# Reading a binding site through its side chains

A tryptophan, set just after a proline in a short helix, marks this site on a DUF4253 domain-containing protein from Enterobacterales. Aromatic and acidic residues surround it, and a 73-residue helical minibinder lies against them.

Target sequence: MKQIQNLIENLELCIPGCDSAPMYTPLPTTLEPGTVLDWLYKNLGEQDLMVYEEWTEYSGYTPELKPLKNITLPIDITDFIFNCVENIDWSESNIEPWELPYFIPWLEHINYYLKPHGVRLVNILPFENAYIICLRDDDTLIQKLHLSLEDLGMGINKREPLDQQQVLLELHSIISG

Starting binder: SIEELLEEAMKDLSPEQKEELKKAAEKVIDLIKERNPRLAEFQMELILRLFKNGKITFEELIKYLEKIAEFLQ

A model of the two together, with the target as the first chain:
Amino acid sequence: MKQIQNLIENLELCIPGCDSAPMYTPLPTTLEPGTVLDWLYKNLGEQDLMVYEEWTEYSGYTPELKPLKNITLPIDITDFIFNCVENIDWSESNIEPWELPYFIPWLEHINYYLKPHGVRLVNILPFENAYIICLRDDDTLIQKLHLSLEDLGMGINKREPLDQQQVLLELHSIISG
Amino acid sequence: SIEELLEEAMKDLSPEQKEELKKAAEKVIDLIKERNPRLAEFQMELILRLFKNGKITFEELIKYLEKIAEFLQ
């Protein structure tokens, strides 16, 4: 119970626009990660602060989250990725081209462009990186939230920003090994 | 767009290759409508760009379209 109260306090500090008051009534019935996740998704999802995106079907579009509604990315990330890879020699590749989207650091590159806006997209762990929230881009606050989730057997995939050169190098490593 | 990339891919193909590509592409497009048009659109757009740039062969293009369709099932 004290762990849930601590979690709620850190969520309000970390998530722009979070109203934590409804989260106290009711609290989760157990501290099992699945129960806590369902409770998070109900409360944060109703505020447009958390989305479910099946990672195997995610293709780098900007999630529909309340803190992002007034933000436009300066580039089309899909076009950037195509430009990086469409002329690579795939004859020696470790993967087939149709597999590529499963390995792209989509959120990390979106986060590069979100950095001037002071926000970052992260995943709730474990749950196959399917649950995305938008946090204030503050490593101290993110770490506090991460630790309060770890107390419940959960966590944050921090999705640290990668610039264009870092993404290009990552894609080369994925494709060419 | 997928439509523009398909038109480009077909320009220099034989009638038999055009028919083969059309059938393989239509199968993927139909499956995309049922599952996740954004992911499979990315996959299809990528392999069409690679074919346009001479980075994969026609046989590989068809093979990869069939792989996408198989995965989507």

Every structure and outcome here is computed, with no assay behind it. Each design makes substitutions in the parent sequence, the best binder so far, and is compared with it.

## 1. Q43Y/E45R

Problem: In which direction does Q43Y/E45R push predicted binding?

Solution: Sharply downward. In the parent's third helix, Gln43 hydrogen-bonds to the backbone of target Trp98, and Glu45 rests on target Phe82. The variant has no reliable pose. Tyrosine may be too bulky here, but either substitution could be responsible.

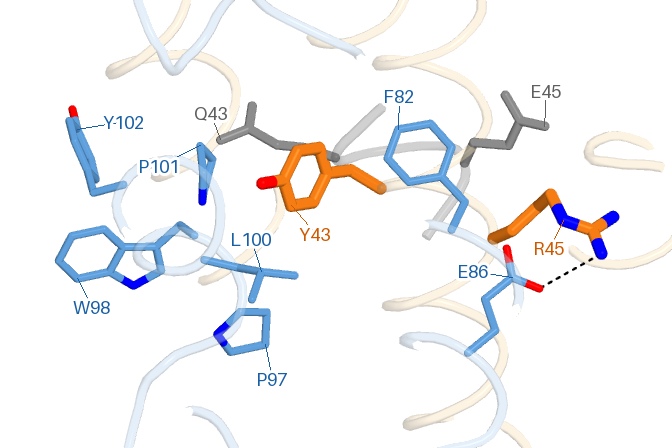
Q43Y/E45R near target Phe82, Trp98 and Pro101, with old side chains gray, new ones orange and target residues blue. In every panel, a dashed line is a polar contact in that particular model; only those that persist from model to model count as bonds in the text.

## 2. L50A/K67H

Problem: Is L50A/K67H good or bad for predicted binding?

Solution: Very bad. Binder Leu50 covers target Glu86, Trp90 and Pro97, whereas alanine only grazes Trp90. In the fourth helix, His67 loses lysine's salt bridge to target Glu96. Binder Arg49 and Asn53 also lose their polar links to target Glu86.

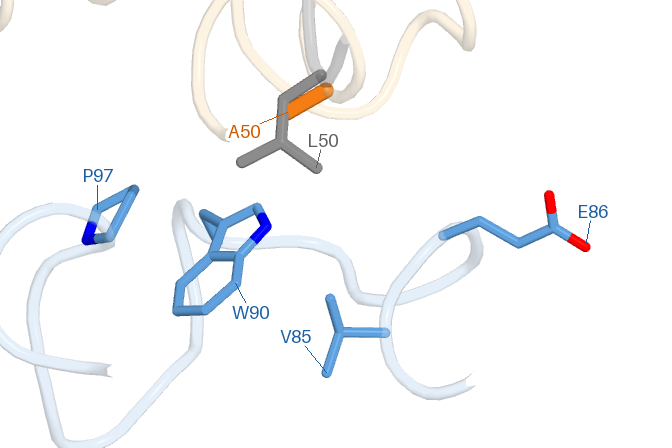
L50A beside target Glu86, Trp90 and Pro97.

## 3. R38D/E45R

Problem: Is the R38D/E45R variant predicted to bind more or less avidly than its parent?

Solution: Far less avidly, with no dependable pose. Binder Arg38 lies against target Tyr61. Aspartate is shorter and brings negative charge to an acidic surface, a plausible liability, though E45R again complicates the reading.

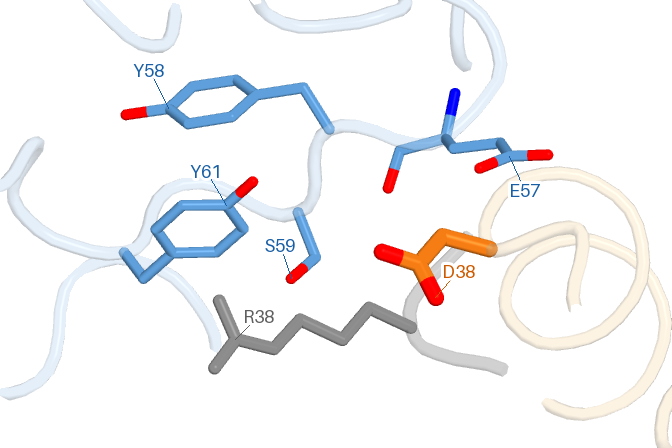
R38D near target Glu57, Ser59 and Tyr61.

## 4. L39Y/E45F

Problem: Does the model expect looser binding after L39Y/E45F?

Solution: Yes, much looser. Binder Leu39 nestles among target Glu57, Ser59, Pro101 and Tyr102, where a ring may not fit. The variant's placement is too uncertain to show whether Phe45 stacks on target Phe82.

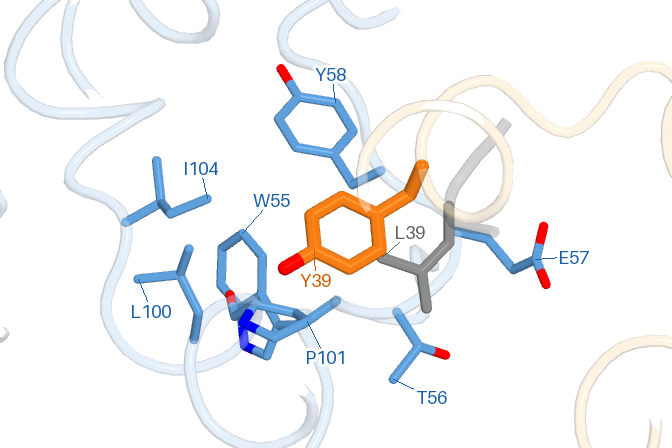
L39Y near target Glu57, Pro101 and Ile104.

## 5. I47V/F71H

Problem: Which way does I47V/F71H move predicted binding?

Solution: Upward, and this becomes the parent sequence. Binder position 47 only brushes target Pro97 and Trp98, before and after. In the fourth helix, His71 keeps phenylalanine's contact with target Trp98 but loses that with Tyr102. These contacts do not explain the gain.

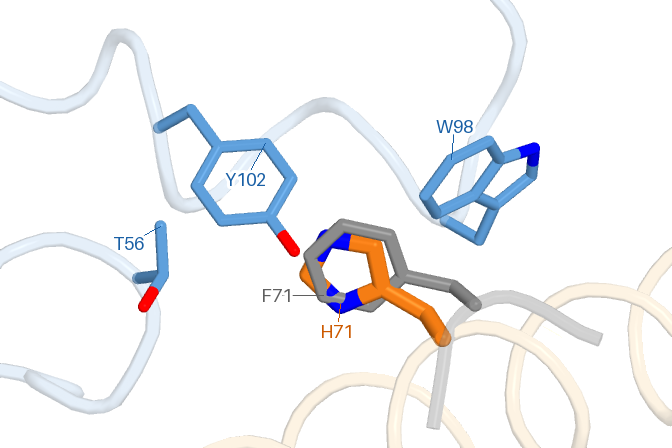
F71H beside target Trp98 and Tyr102.

## 6. E26Q/K55Q

Problem: Good or bad for modelled binding: E26Q/K55Q?

Solution: Neither, so the parent stays. Binder position 26 makes no lasting target contact. In a binder loop, Gln55 trades lysine's packing on target Asn87 for hydrogen bonds to the backbone of Glu86 and Ile88. Such bonds may merely replace ones made to water.

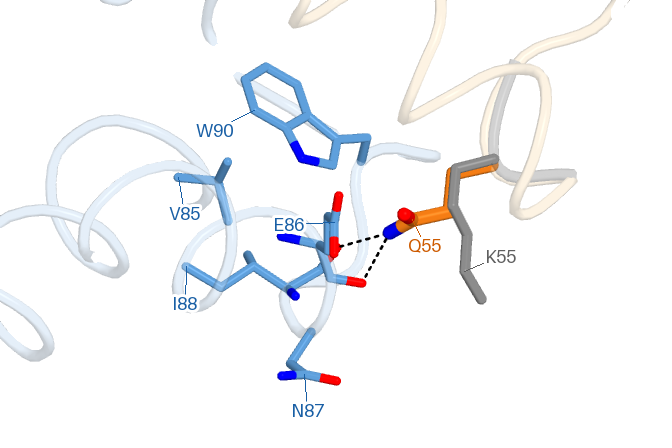
K55Q beside target Glu86, Asn87 and Ile88.

## 7. E45V/R49F

Problem: Should the E45V/R49F variant bind more or less avidly?

Solution: Less avidly, the prediction says. Both new side chains still touch target Phe82, but Phe49 cannot make arginine's salt bridge to target Glu86. Binder Phe42 also slips off target Ile81. Nonpolar packing seems a poor exchange for the charge pair.

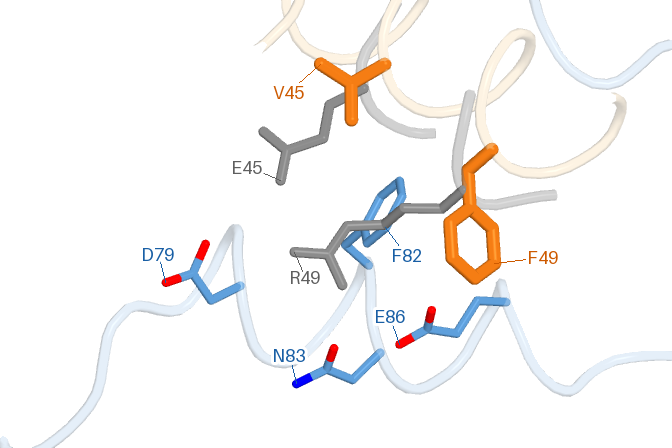
E45V/R49F near target Asp79, Phe82 and Glu86.

## 8. L50M/I56D

Problem: Is the target predicted to be held less tightly after L50M/I56D?

Solution: Yes, far less tightly, despite new contacts elsewhere. Binder Met50 keeps target Trp90 and Pro97 but loses Glu86. Loop residue Ile56 only skims target Trp90, and Asp56 skims Pro97 instead. A charge beside this nonpolar patch may be costly.

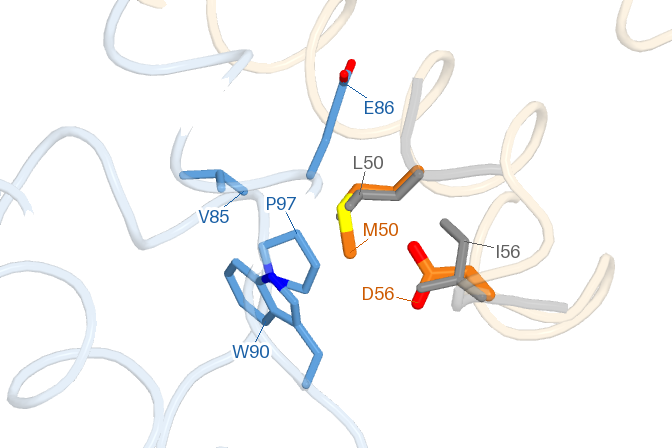
L50M/I56D near target Glu86, Trp90 and Pro97.

## 9. R38M/L46A

Problem: Where does R38M/L46A send predicted binding?

Solution: Steeply downward, leaving no trustworthy pose. Binder Leu46 spans target Phe82, Pro97 and Leu100, so alanine probably leaves a cavity. Met38 also removes the positive charge beside target Tyr61.

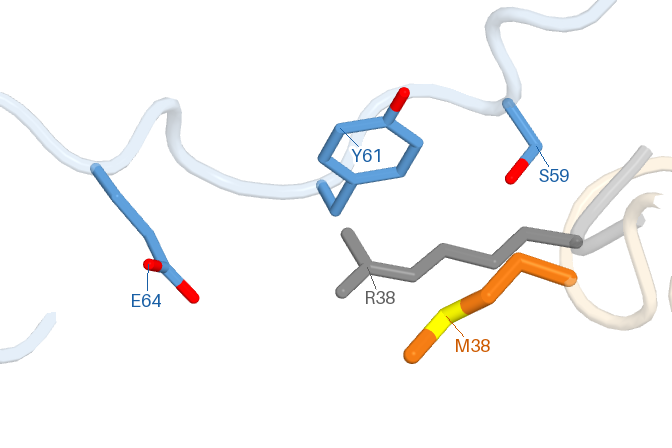
R38M, laid onto the earlier design's pose, near target Ser59, Tyr61 and Glu64.

## 10. N53K/A69F

Problem: Is N53K/A69F good or bad for computed binding?

Solution: Good, and both substitutions carry forward. At the end of the binder's third helix, Asn53 hydrogen-bonds to target Asn87 and the Glu86 backbone, while Lys53 simply leans on Glu86. Its charge may suit that neighbor, although no salt bridge appears. Phe69 has no steady target contact but could stabilize the binder's fold.

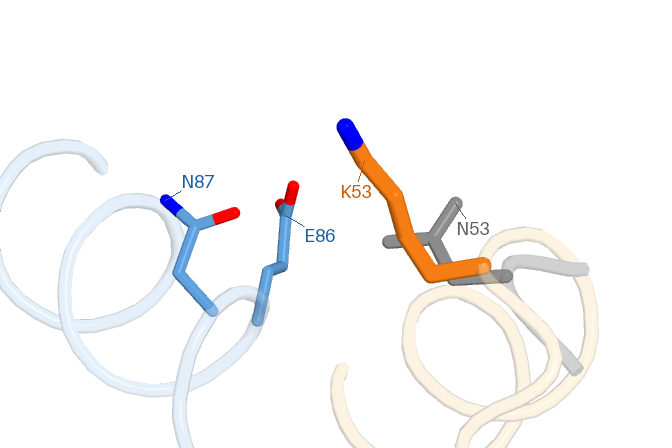
N53K beside target Glu86 and Asn87.

## 11. P37S/K67R

Problem: Is the P37S/K67R variant expected to bind more or less avidly?

Solution: More avidly by prediction, making it the new parent. Binder Arg67, like lysine, pairs with target Glu96 and lies on Trp98. Loop residue Ser37, like proline, just grazes target Glu57. Such similar contacts leave the gain unexplained.

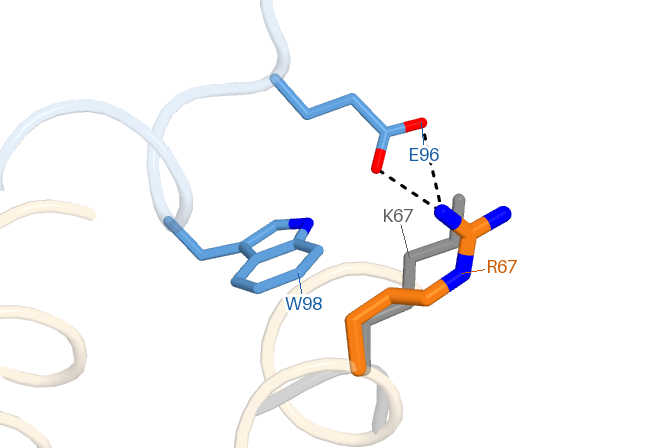
K67R beside target Glu96 and Trp98.

## 12. L39E/R49K

Problem: Will modelled binding be looser after L39E/R49K?

Solution: Yes, much looser, and the pose becomes uncertain. Glutamate at binder position 39 puts an acid where leucine touches target Glu57 and Pro101. Lys49 stays positive but may not bridge target Asp79 and Glu86 as arginine's broad tip does.

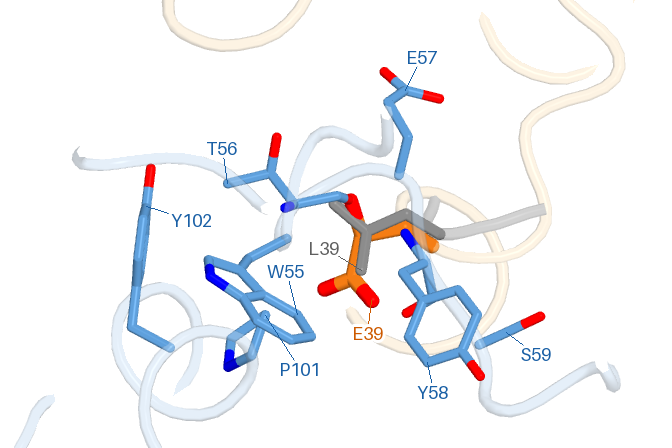
L39E near target Glu57, Pro101 and Tyr102.

## 13. S37Y/L46M

Problem: In which direction does S37Y/L46M shift predicted binding?

Solution: Far downward. Binder Tyr37 still hardly reaches target Glu57. Met46 keeps leucine's partners and adds target Val85, so lost contacts are not the explanation. Leucine's branched shape may fit better, or tyrosine may disturb the binder's loop.

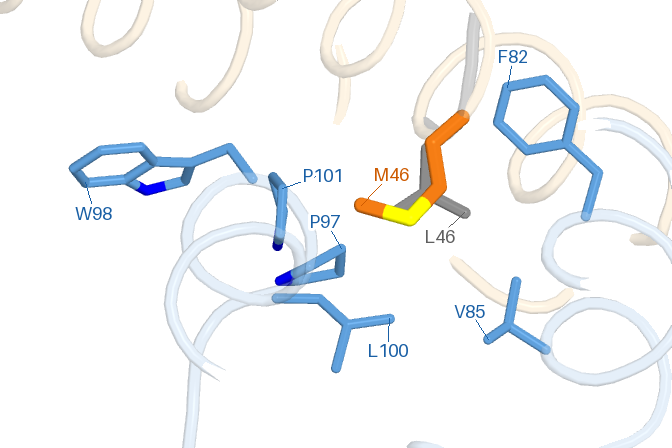
L46M among target Phe82, Val85, Pro97 and Leu100.

## 14. F42Y/E45K

Problem: Good or bad for predicted binding: F42Y/E45K?

Solution: Very bad. Binder Phe42 sits among target Thr78, Ile81, Phe82, Pro101, Ile104 and Trp106. Tyrosine loses the isoleucines, suggesting that this greasy pocket has no place for a hydroxyl. Binder Lys45 still touches target Phe82, though its reversed charge may also matter.

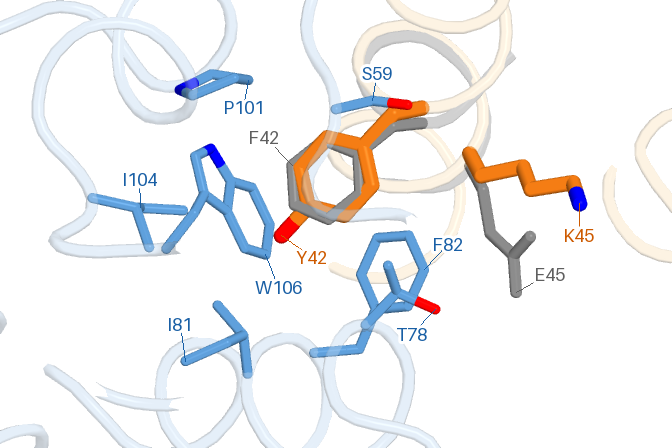
F42Y/E45K near target Ile81, Phe82, Ile104 and Trp106.

## 15. R35K/R67K

Problem: Does the R35K/R67K variant bind more or less avidly in the model?

Solution: About equally in the model, so the parent is kept. Binder position 35 has no steady target contact with either residue. Lys67 preserves the links to target Glu96 and Trp98, suggesting that either long cation serves.

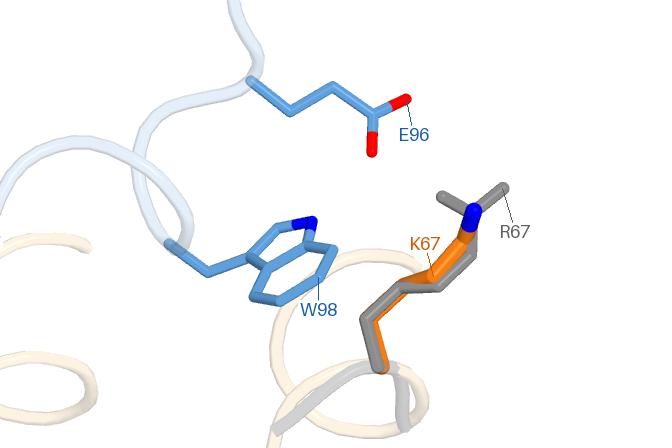
R67K beside target Glu96 and Trp98.

## 16. F42R/R67Q

Problem: Is the target expected to be bound less tightly after F42R/R67Q?

Solution: Yes, predicted binding falls steeply, and no convincing pose remains. Binder Arg42 would bury a charge in the nonpolar pocket, and neutral Gln67 cannot form the salt bridge to target Glu96.

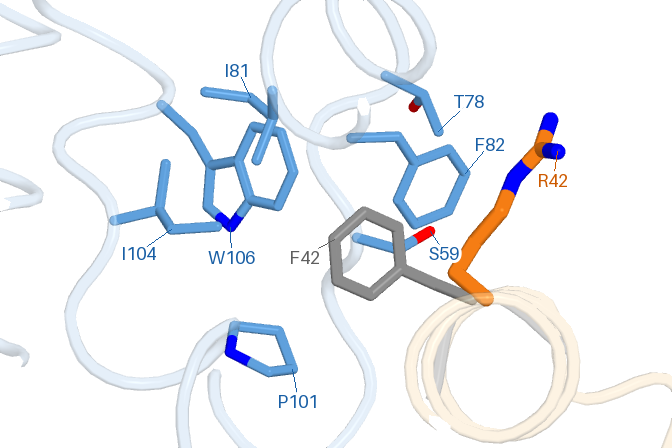
F42R, laid onto the earlier design's pose, near target Ile81, Phe82, Ile104 and Trp106.

## What this target wants

The best design is number 11, carrying P37S/I47V/N53K/K67R/A69F/F71H. It is predicted to bind far better than the start, with a confident interface in which binder Gln43 and His71 hydrogen-bond to target Tyr102.

Final binder: SIEELLEEAMKDLSPEQKEELKKAAEKVIDLIKERNSRLAEFQMELVLRLFKKGKITFEELIKYLERIFEHLQ

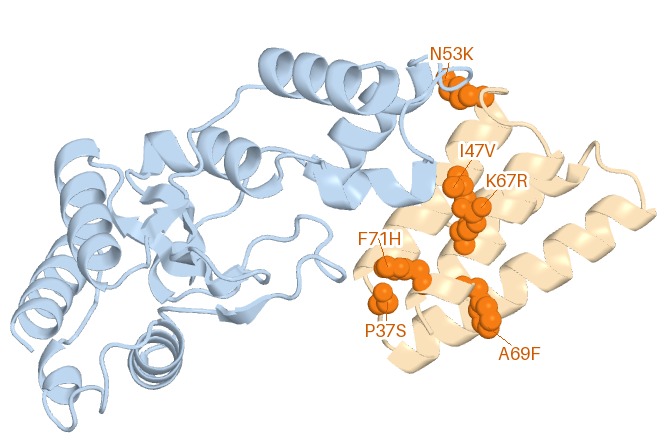
The final complex, with the target pale blue, the binder pale orange and side chains that differ from the start as orange spheres.

Because substitutions come in pairs, preferences at single positions are inferences. The predictions favor a snug nonpolar stripe on the binder's third helix: Phe42 in the pocket by target Ile81 and Trp106, with leucines at 39, 46 and 50. Around target Trp98, they favor keeping binder Gln43's backbone hydrogen bond and accept histidine at 71.

At the acidic rim, they favor long cations: binder Arg49 for target Asp79 and Glu86, and arginine or lysine at 67 for target Glu96. Binder Arg38 and Lys53 fit that pattern, while positions 26, 35 and 55 appear tolerant.

They argue against shrinking or reshaping the leucines, putting polar groups in the Phe42 pocket, or adding acids at binder positions 38, 39 or 56. Every design replacing binder Glu45 also fares worse, so it is best kept, although its own contribution is never isolated.